Researcher: The target is a bacterial DUF4926 domain-containing protein: MIKELDTVVLIRDIREYGLASGDIGVVVYSYKNGDSYEVEFVTADGKTLAVLTLTSKEIRPMKNREILHVREIAEVI

The starting nanobody, numbered sequentially rather than by an antibody scheme, is: EVQLVESGGGLVQPGGSLRLSCAASGFTISGLNMSWVRQAPGKGLEWIGRIDFRGRIDYNPSLKSLVTISRDNSKNTLYLQMNSLRAEDTATYYCAKENSIYYDGDPVTGDYVYWGQGTTVTVSS

Backbone model:
């Protein structure tokens, strides 16, 4: 079950926000419907990139046997 | 279910002040990124400002001196205080739950997930 403060992984691209499947976010709020979440995505320097309303169709918990990788976002200007 | 209901609109004279309210139900407003937006007759949407889940408030620079966003967590209600109103401030005012986008830590206009029905403000003598 996904809970507040959990680390979650995108399971689809969200191209309009420059996000890709595999990107990691943190749940900052859980809705009472048990399926919707507010998820914050930050870059390695601690700057917020996005805070999005996402569902269990769009995120999953991180798995115990996963190795973390990095993805550099595209530079804008 | 998520619901946002704006109120406090009406007819006001130029130079006047008005406080709009946005009552939220189905979620705790302090856990979300919330925005005020407006739409003048025949115009597009204009972002007024945002209060984020950490309590940071960011304003449209062109409106920053005219508006104040606040919230009352005990009433689960967001407010927009407007001062020195002018005819060009005539619009329907909405509160919205925002999908927030930032560039290099600075807010950028995002998409809106849940909307209220709006409250109409008319500034006329």

Modeller: All structures and outcomes here are computed predictions, untested by experiment.

Researcher: The first trial is G31V+D111Y. What happens?

Modeller: The predicted effect is negative. The binder's Gly31, in CDR1, grazes target Tyr29 and Glu38, while its Asp111, in CDR3, hydrogen-bonds to target Tyr17. The variant has no reliable pose. Replacing that aspartate may matter, but the substitutions cannot be separated.

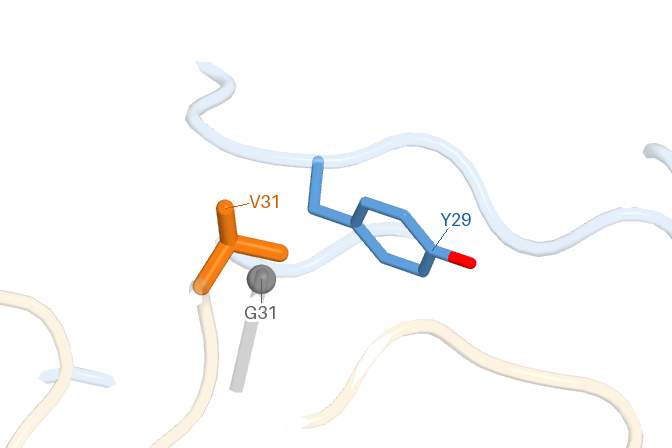
G31V beside target Tyr29, with the old side chain gray, the new one orange and the target's residues blue. Here and below, any dashes link polar atoms that lie close in one sampled model; some don't hold up in repeat predictions, and the text doesn't count them.

Researcher: What about I101P in CDR3?

Modeller: It is predicted to bind far worse. The binder's Ile101 rests against target Tyr17, and no dependable complex emerges with proline. Proline may distort this stretch, where binder Ser100 and Tyr102 pair backbone to backbone with target Val51 and Leu49.

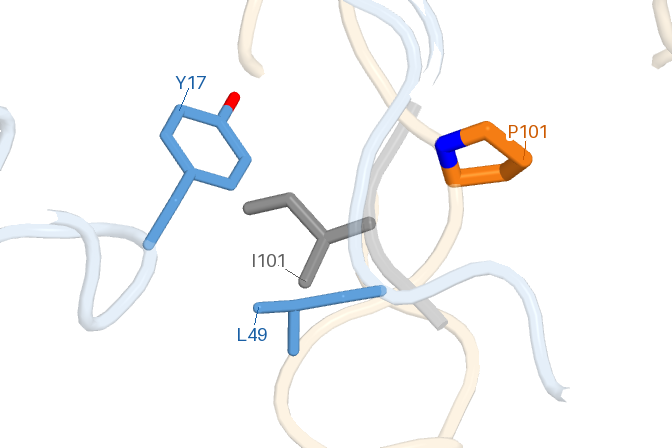
I101P with target Tyr17 and Leu49.

Researcher: And R54N+G105T?

Modeller: That is a poorer predicted binder. Binder Arg54, in CDR2, forms a salt bridge with target Glu40, and Gly105, in CDR3, brushes target Lys47 and Thr48. The new contacts are uncertain, but neutral asparagine cannot keep the charge pair, which may contribute.

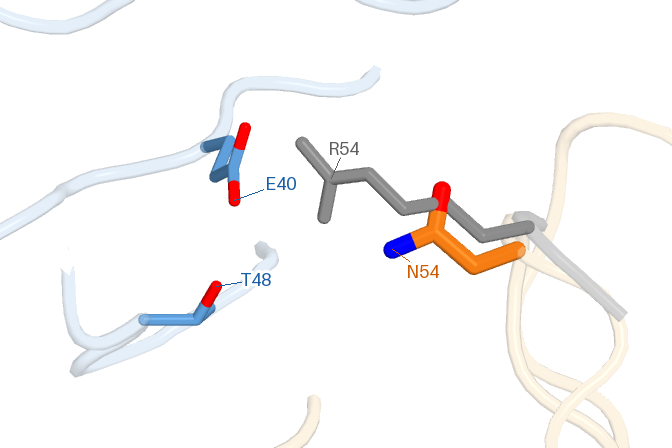
R54N with target Glu40 and Thr48.

Researcher: How does T28Y+Y114L fare?

Modeller: It is predicted to be deleterious. In CDR1, Thr28 lies against target Tyr29 and makes a backbone hydrogen bond to it; in CDR3, Tyr114 leans on target Tyr31. Losing that aromatic pairing could hurt, though there is no trustworthy pose to show it.

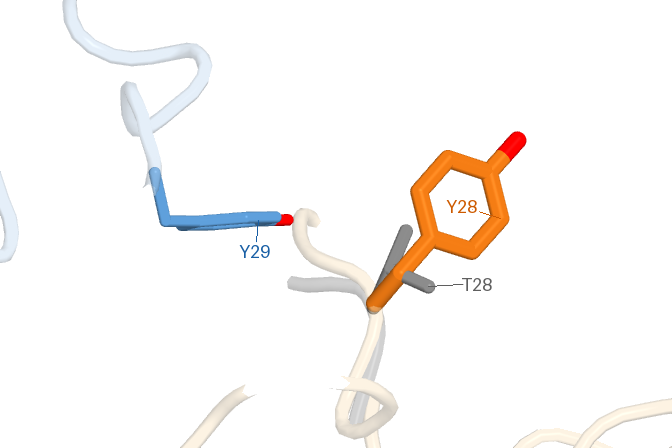
T28Y beside target Tyr29.

Researcher: What does S100L+Y103I do in CDR3?

Modeller: The predicted effect is positive, making this the incumbent, the design that substitutions now build on. Binder Leu100 keeps serine's backbone pairing with target Val51, while Ile103 only skims target Val76, where tyrosine packed. The binder also loses Asn33's packing on target Val51 and Asp104's salt bridge to target Lys47. The contacts don't explain the gain, though leucine may favor a strand-like backbone more than serine does.

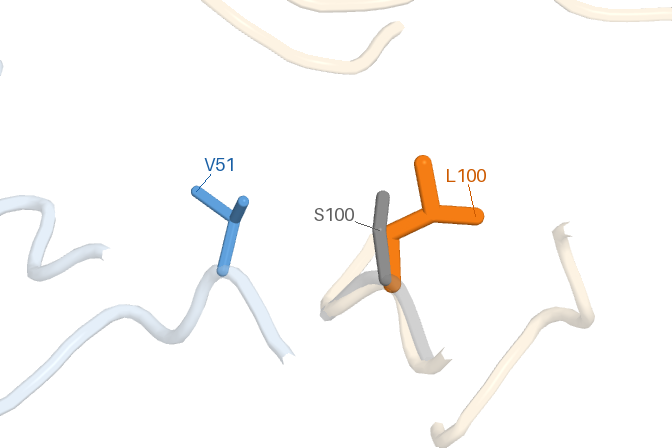
S100L beside target Val51.

Researcher: What follows from T28P+L32P+G110I?

Modeller: A far poorer predicted binder, with no credible pose. In the incumbent's CDR1, Thr28 bonds to target Tyr29 and Leu32 sits against target Tyr29 and Glu38; in CDR3, Gly110 grazes target Tyr17. Prolines restrict the backbone and lack an amide hydrogen, so they may misshape CDR1.

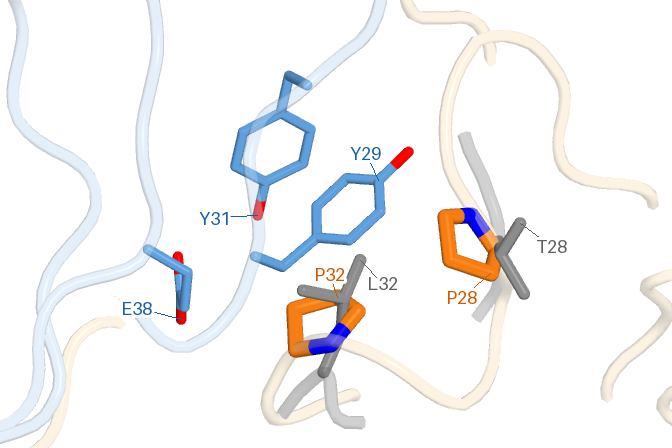
L32P and T28P with target Tyr29, Tyr31 and Glu38.

Researcher: And N33E+G110R+Y114T?

Modeller: The predicted effect is strongly negative. Binder Asn33 and Gly110 hardly reach target Val51 and Tyr17, respectively, whereas binder Tyr114 packs against target Tyr31. Removing that ring is a plausible cost, but the variant cannot be placed reliably and no substitution is isolated.

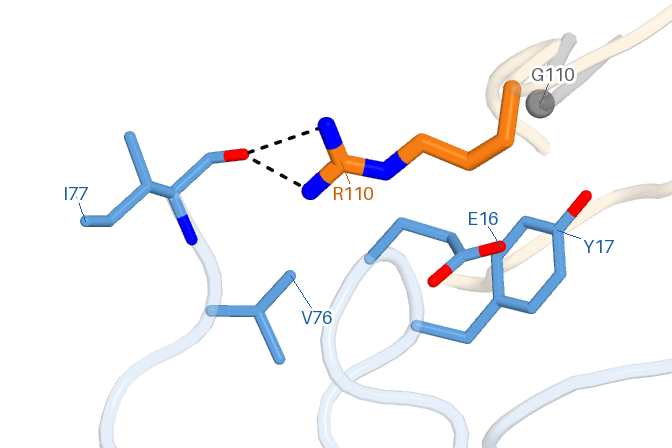
G110R with target Glu16, Tyr17, Val76 and Ile77.

Researcher: How about R54D+L100K?

Modeller: It is predicted to bind much worse, and its pose is unresolved. Aspartate replaces the arginine paired with target Glu40, so like charges may repel. Lysine replaces the leucine whose backbone bonds to target Val51, and could share the blame.

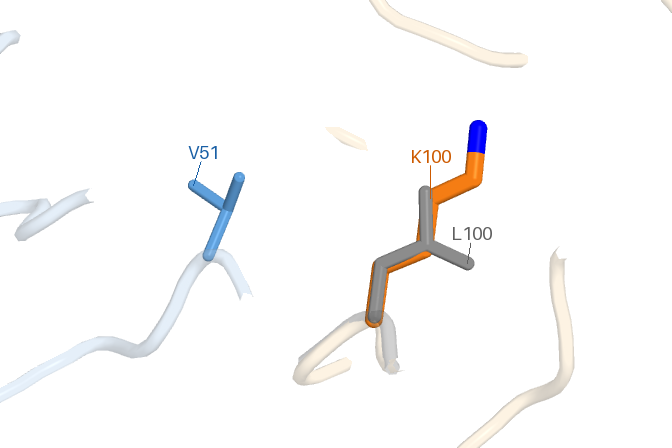
L100K beside target Val51.

Researcher: What does Y114F do alone?

Modeller: It is predicted to be beneficial and joins the incumbent. Phenylalanine rests on target Tyr31 just as tyrosine does, suggesting that the ring suffices here. Why dropping the hydroxyl helps is not evident from the contacts.

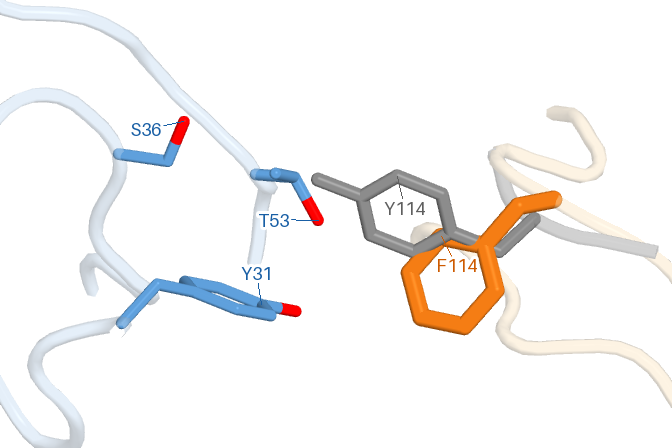
Y114F with target Tyr31, Ser36 and Thr53.

Researcher: And D104G, in CDR3?

Modeller: That is predicted to bind worse. Binder Asp104 has no steady target contact in the incumbent, and glycine just brushes target Val76. Binder Leu100 and Ile101 gain packing on target Val51 and Leu52, but binder Phe27 leaves target Tyr31, and Asp111 loses a backbone hydrogen bond to target Tyr17. Glycine may loosen the loop and shift the fit.

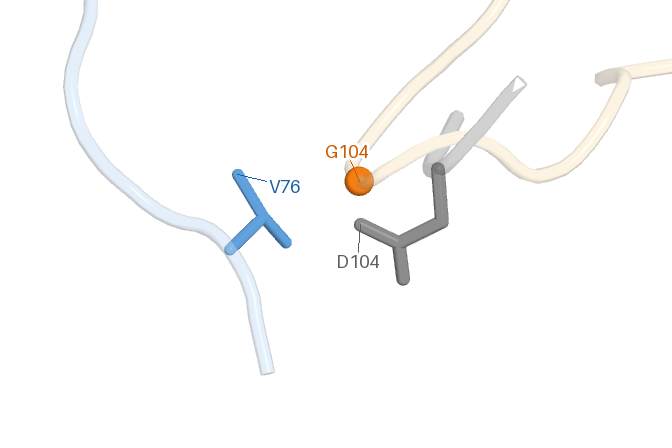
D104G near target Val76, with the old binder laid onto the new pose.

Researcher: What happens with L100G?

Modeller: It is predicted to be strongly deleterious. The backbone bond to target Val51 survives, and binder Ile101 and Ile103 gain packing on target Ala50 and Val76. However, binder Tyr102 stops packing on target Leu49, and Asp111 loses its backbone bond to target Tyr17. Glycine is perhaps too flexible to hold this stretch in shape.

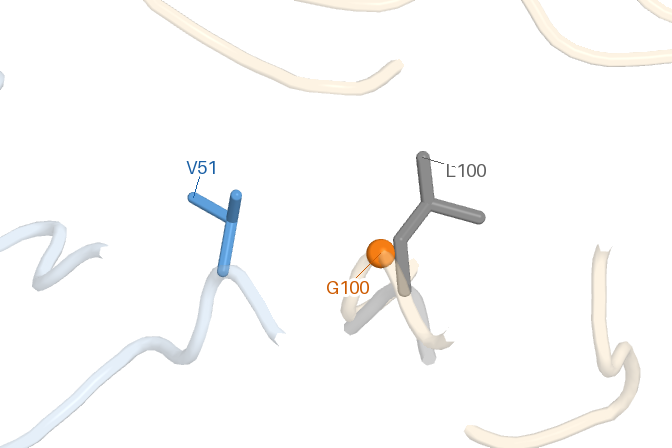
L100G beside target Val51.

Researcher: And L100W at the same position?

Modeller: This is a much poorer predicted binder. Leucine's backbone pairs with target Val51, whereas tryptophan yields no convincing complex and may be too bulky. Together with glycine, it suggests that the side chain matters even where the contact is through the backbone.

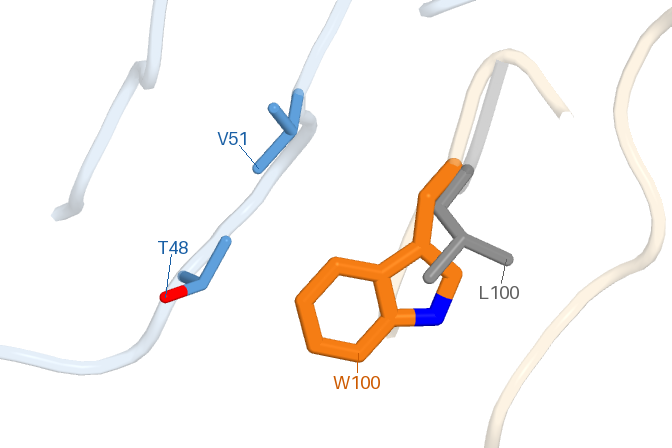
L100W with target Thr48 and Val51.

Researcher: How does L32W+K97N compare?

Modeller: It is predicted to bind far worse, without a settled pose. Binder Leu32 nestles against target Tyr29, Tyr31 and Glu38, while Lys97, in CDR3, forms a salt bridge with that glutamate and a hydrogen bond to target Thr53. Tryptophan may crowd the patch, and asparagine removes the charge; either could be responsible.

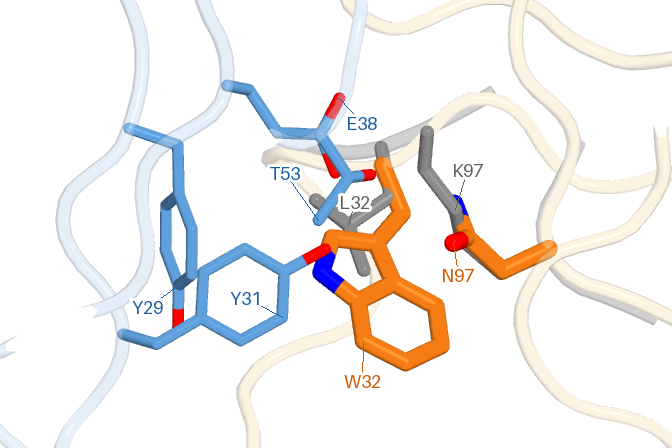
L32W and K97N with target Tyr29, Tyr31, Glu38 and Thr53.

Researcher: What about F27K+I29L+F114Y?

Modeller: It is a better predicted binder and becomes the incumbent. In CDR1, Phe27 lies against target Tyr29 and Tyr31. Lys27 keeps the Tyr29 contact, adding a salt bridge to target Glu4 and a hydrogen bond to the backbone of target Ser30. Lysine's long hydrocarbon stem and charged tip seem suited to this mixed surface.

Binder position 29 has no steady target contact either way, and the restored Tyr114 both packs on and hydrogen-bonds to target Tyr31. Binder Lys97 gains packing on target Glu38, while Thr28 and Leu32 lose theirs on target Tyr29 and Tyr31, respectively. The credit belongs to the combination.

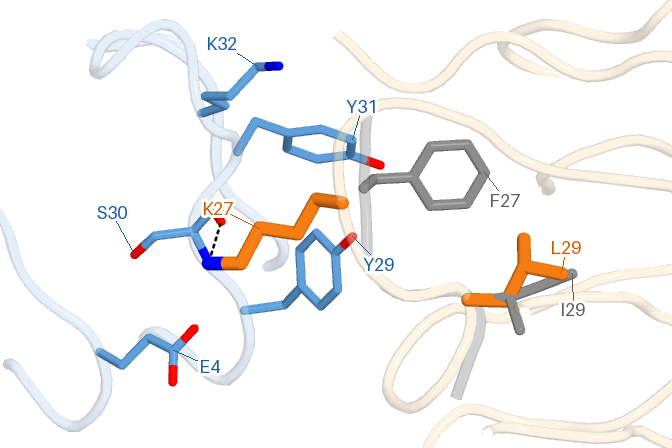
F27K and I29L with target Glu4, Tyr29, Ser30, Tyr31 and Lys32.

Researcher: What comes of K27F+T28P+L32P?

Modeller: The predicted effect is strongly negative. Binder Phe27 contacts target Tyr29 and Tyr31 but lacks lysine's polar links. Pro28 touches target Tyr29 without threonine's backbone bond, and Pro32 only skims target Tyr31 and Glu38. Binder Lys97's packing on target Glu38 and Tyr114's hydrogen bond to target Tyr31 also go. The remaining packing apparently cannot compensate.

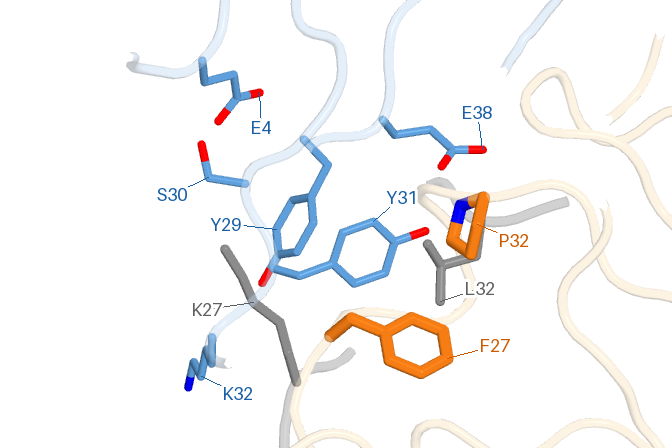
K27F and L32P with target Glu4, Tyr29, Ser30, Tyr31 and Glu38.

Researcher: And F53Y+G110R+Y114F?

Modeller: It is predicted to be deleterious. In CDR2, Tyr53 keeps phenylalanine's packing on target Val28, Glu40 and Val51, adding hydrogen bonds to target Glu40 and Thr48. Binder Arg110 lies on target Tyr17, which glycine only grazes, and bonds to the backbone of target Glu16. Binder Asn99 gains bonds to target Tyr17 and Thr53, while Phe114 keeps the packing on target Tyr31 but loses the hydrogen bond. These contacts don't readily explain the decline; new polar bonds may not repay the cost of shedding water.

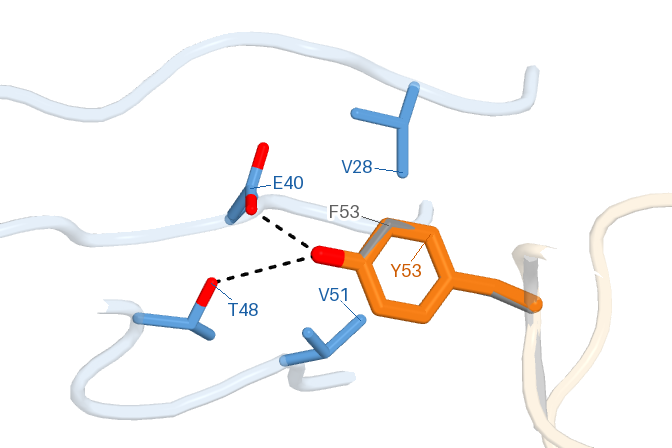
F53Y with target Val28, Glu40, Thr48 and Val51.

Researcher: How does L100S+V113A fare?

Modeller: It is predicted to bind much worse, and no reliable pose results. In CDR3, Leu100 pairs with the backbone of target Val51, and Val113 rests on target Thr53. Smaller side chains may give less support along this target strand, though their separate effects are unknown.

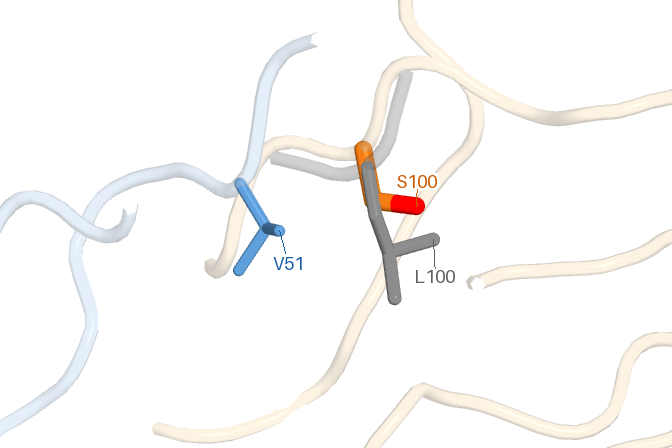
L100S beside target Val51.

Researcher: What about L32P by itself?

Modeller: It is a far poorer predicted binder. Proline retains leucine's packing on target Tyr29 and Glu38, and binder Tyr102 gains contact with target Val51. But binder Lys27 loses its bond to target Ser30, and Tyr114 loses both its packing and its bond with target Tyr31. Proline may reshape CDR1 and disturb its neighbours, which would also fit the earlier trials containing L32P.

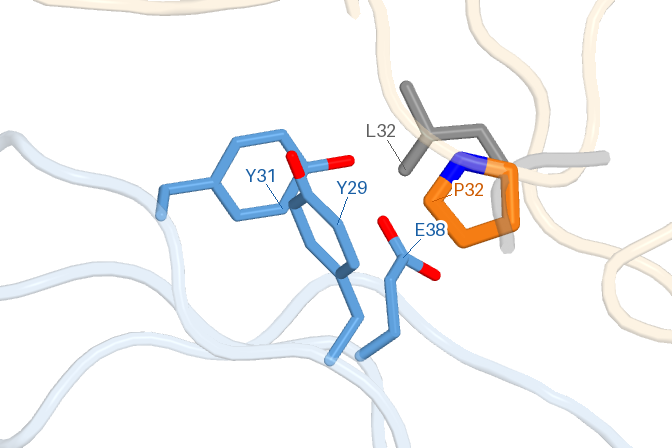
L32P with target Tyr29, Tyr31 and Glu38.

Researcher: Which design is best overall?

Modeller: The incumbent, carrying F27K+I29L+S100L+Y103I, with Tyr114 restored. It is predicted to bind far better than the start, although its modelled interface is only moderately confident. Its sequence is: EVQLVESGGGLVQPGGSLRLSCAASGKTLSGLNMSWVRQAPGKGLEWIGRIDFRGRIDYNPSLKSLVTISRDNSKNTLYLQMNSLRAEDTATYYCAKENLIYIDGDPVTGDYVYWGQGTTVTVSS

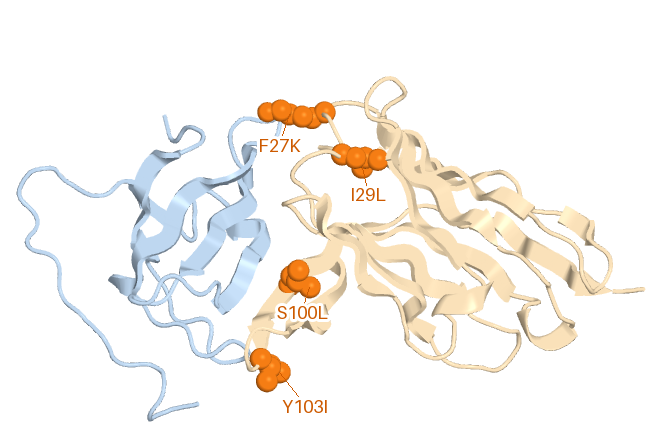
The final complex, with the target pale blue, the binder pale orange and side chains that differ from the start as orange spheres.

Researcher: So what does this target want from a binder?

Modeller: The predictions favor a CDR3 running along the target's strand, with binder Leu100 and Tyr102 pairing to the backbones of target Val51 and Leu49. Leucine looks best among the residues tried at position 100. Alongside, binder Asn99 and Val113 engage target Thr53, and Ile101 and Asp111 meet target Tyr17.

They also favor positive side chains at binder positions 27, 54 and 97, facing target Glu4, Glu40 and Glu38, though none is varied alone. Packing comes from binder Leu32 against target Tyr29, Phe53 against target Val28 and Val51, and an aromatic ring at 114 against target Tyr31. Binder Thr28 adds a backbone bond to target Tyr29.

They disfavor proline at binder positions 32 and 101, glycine at 100 and 104, tryptophan at 100 and, less certainly, an acid facing target Glu40. Extra hydrogen bonds alone do not ensure better predicted binding.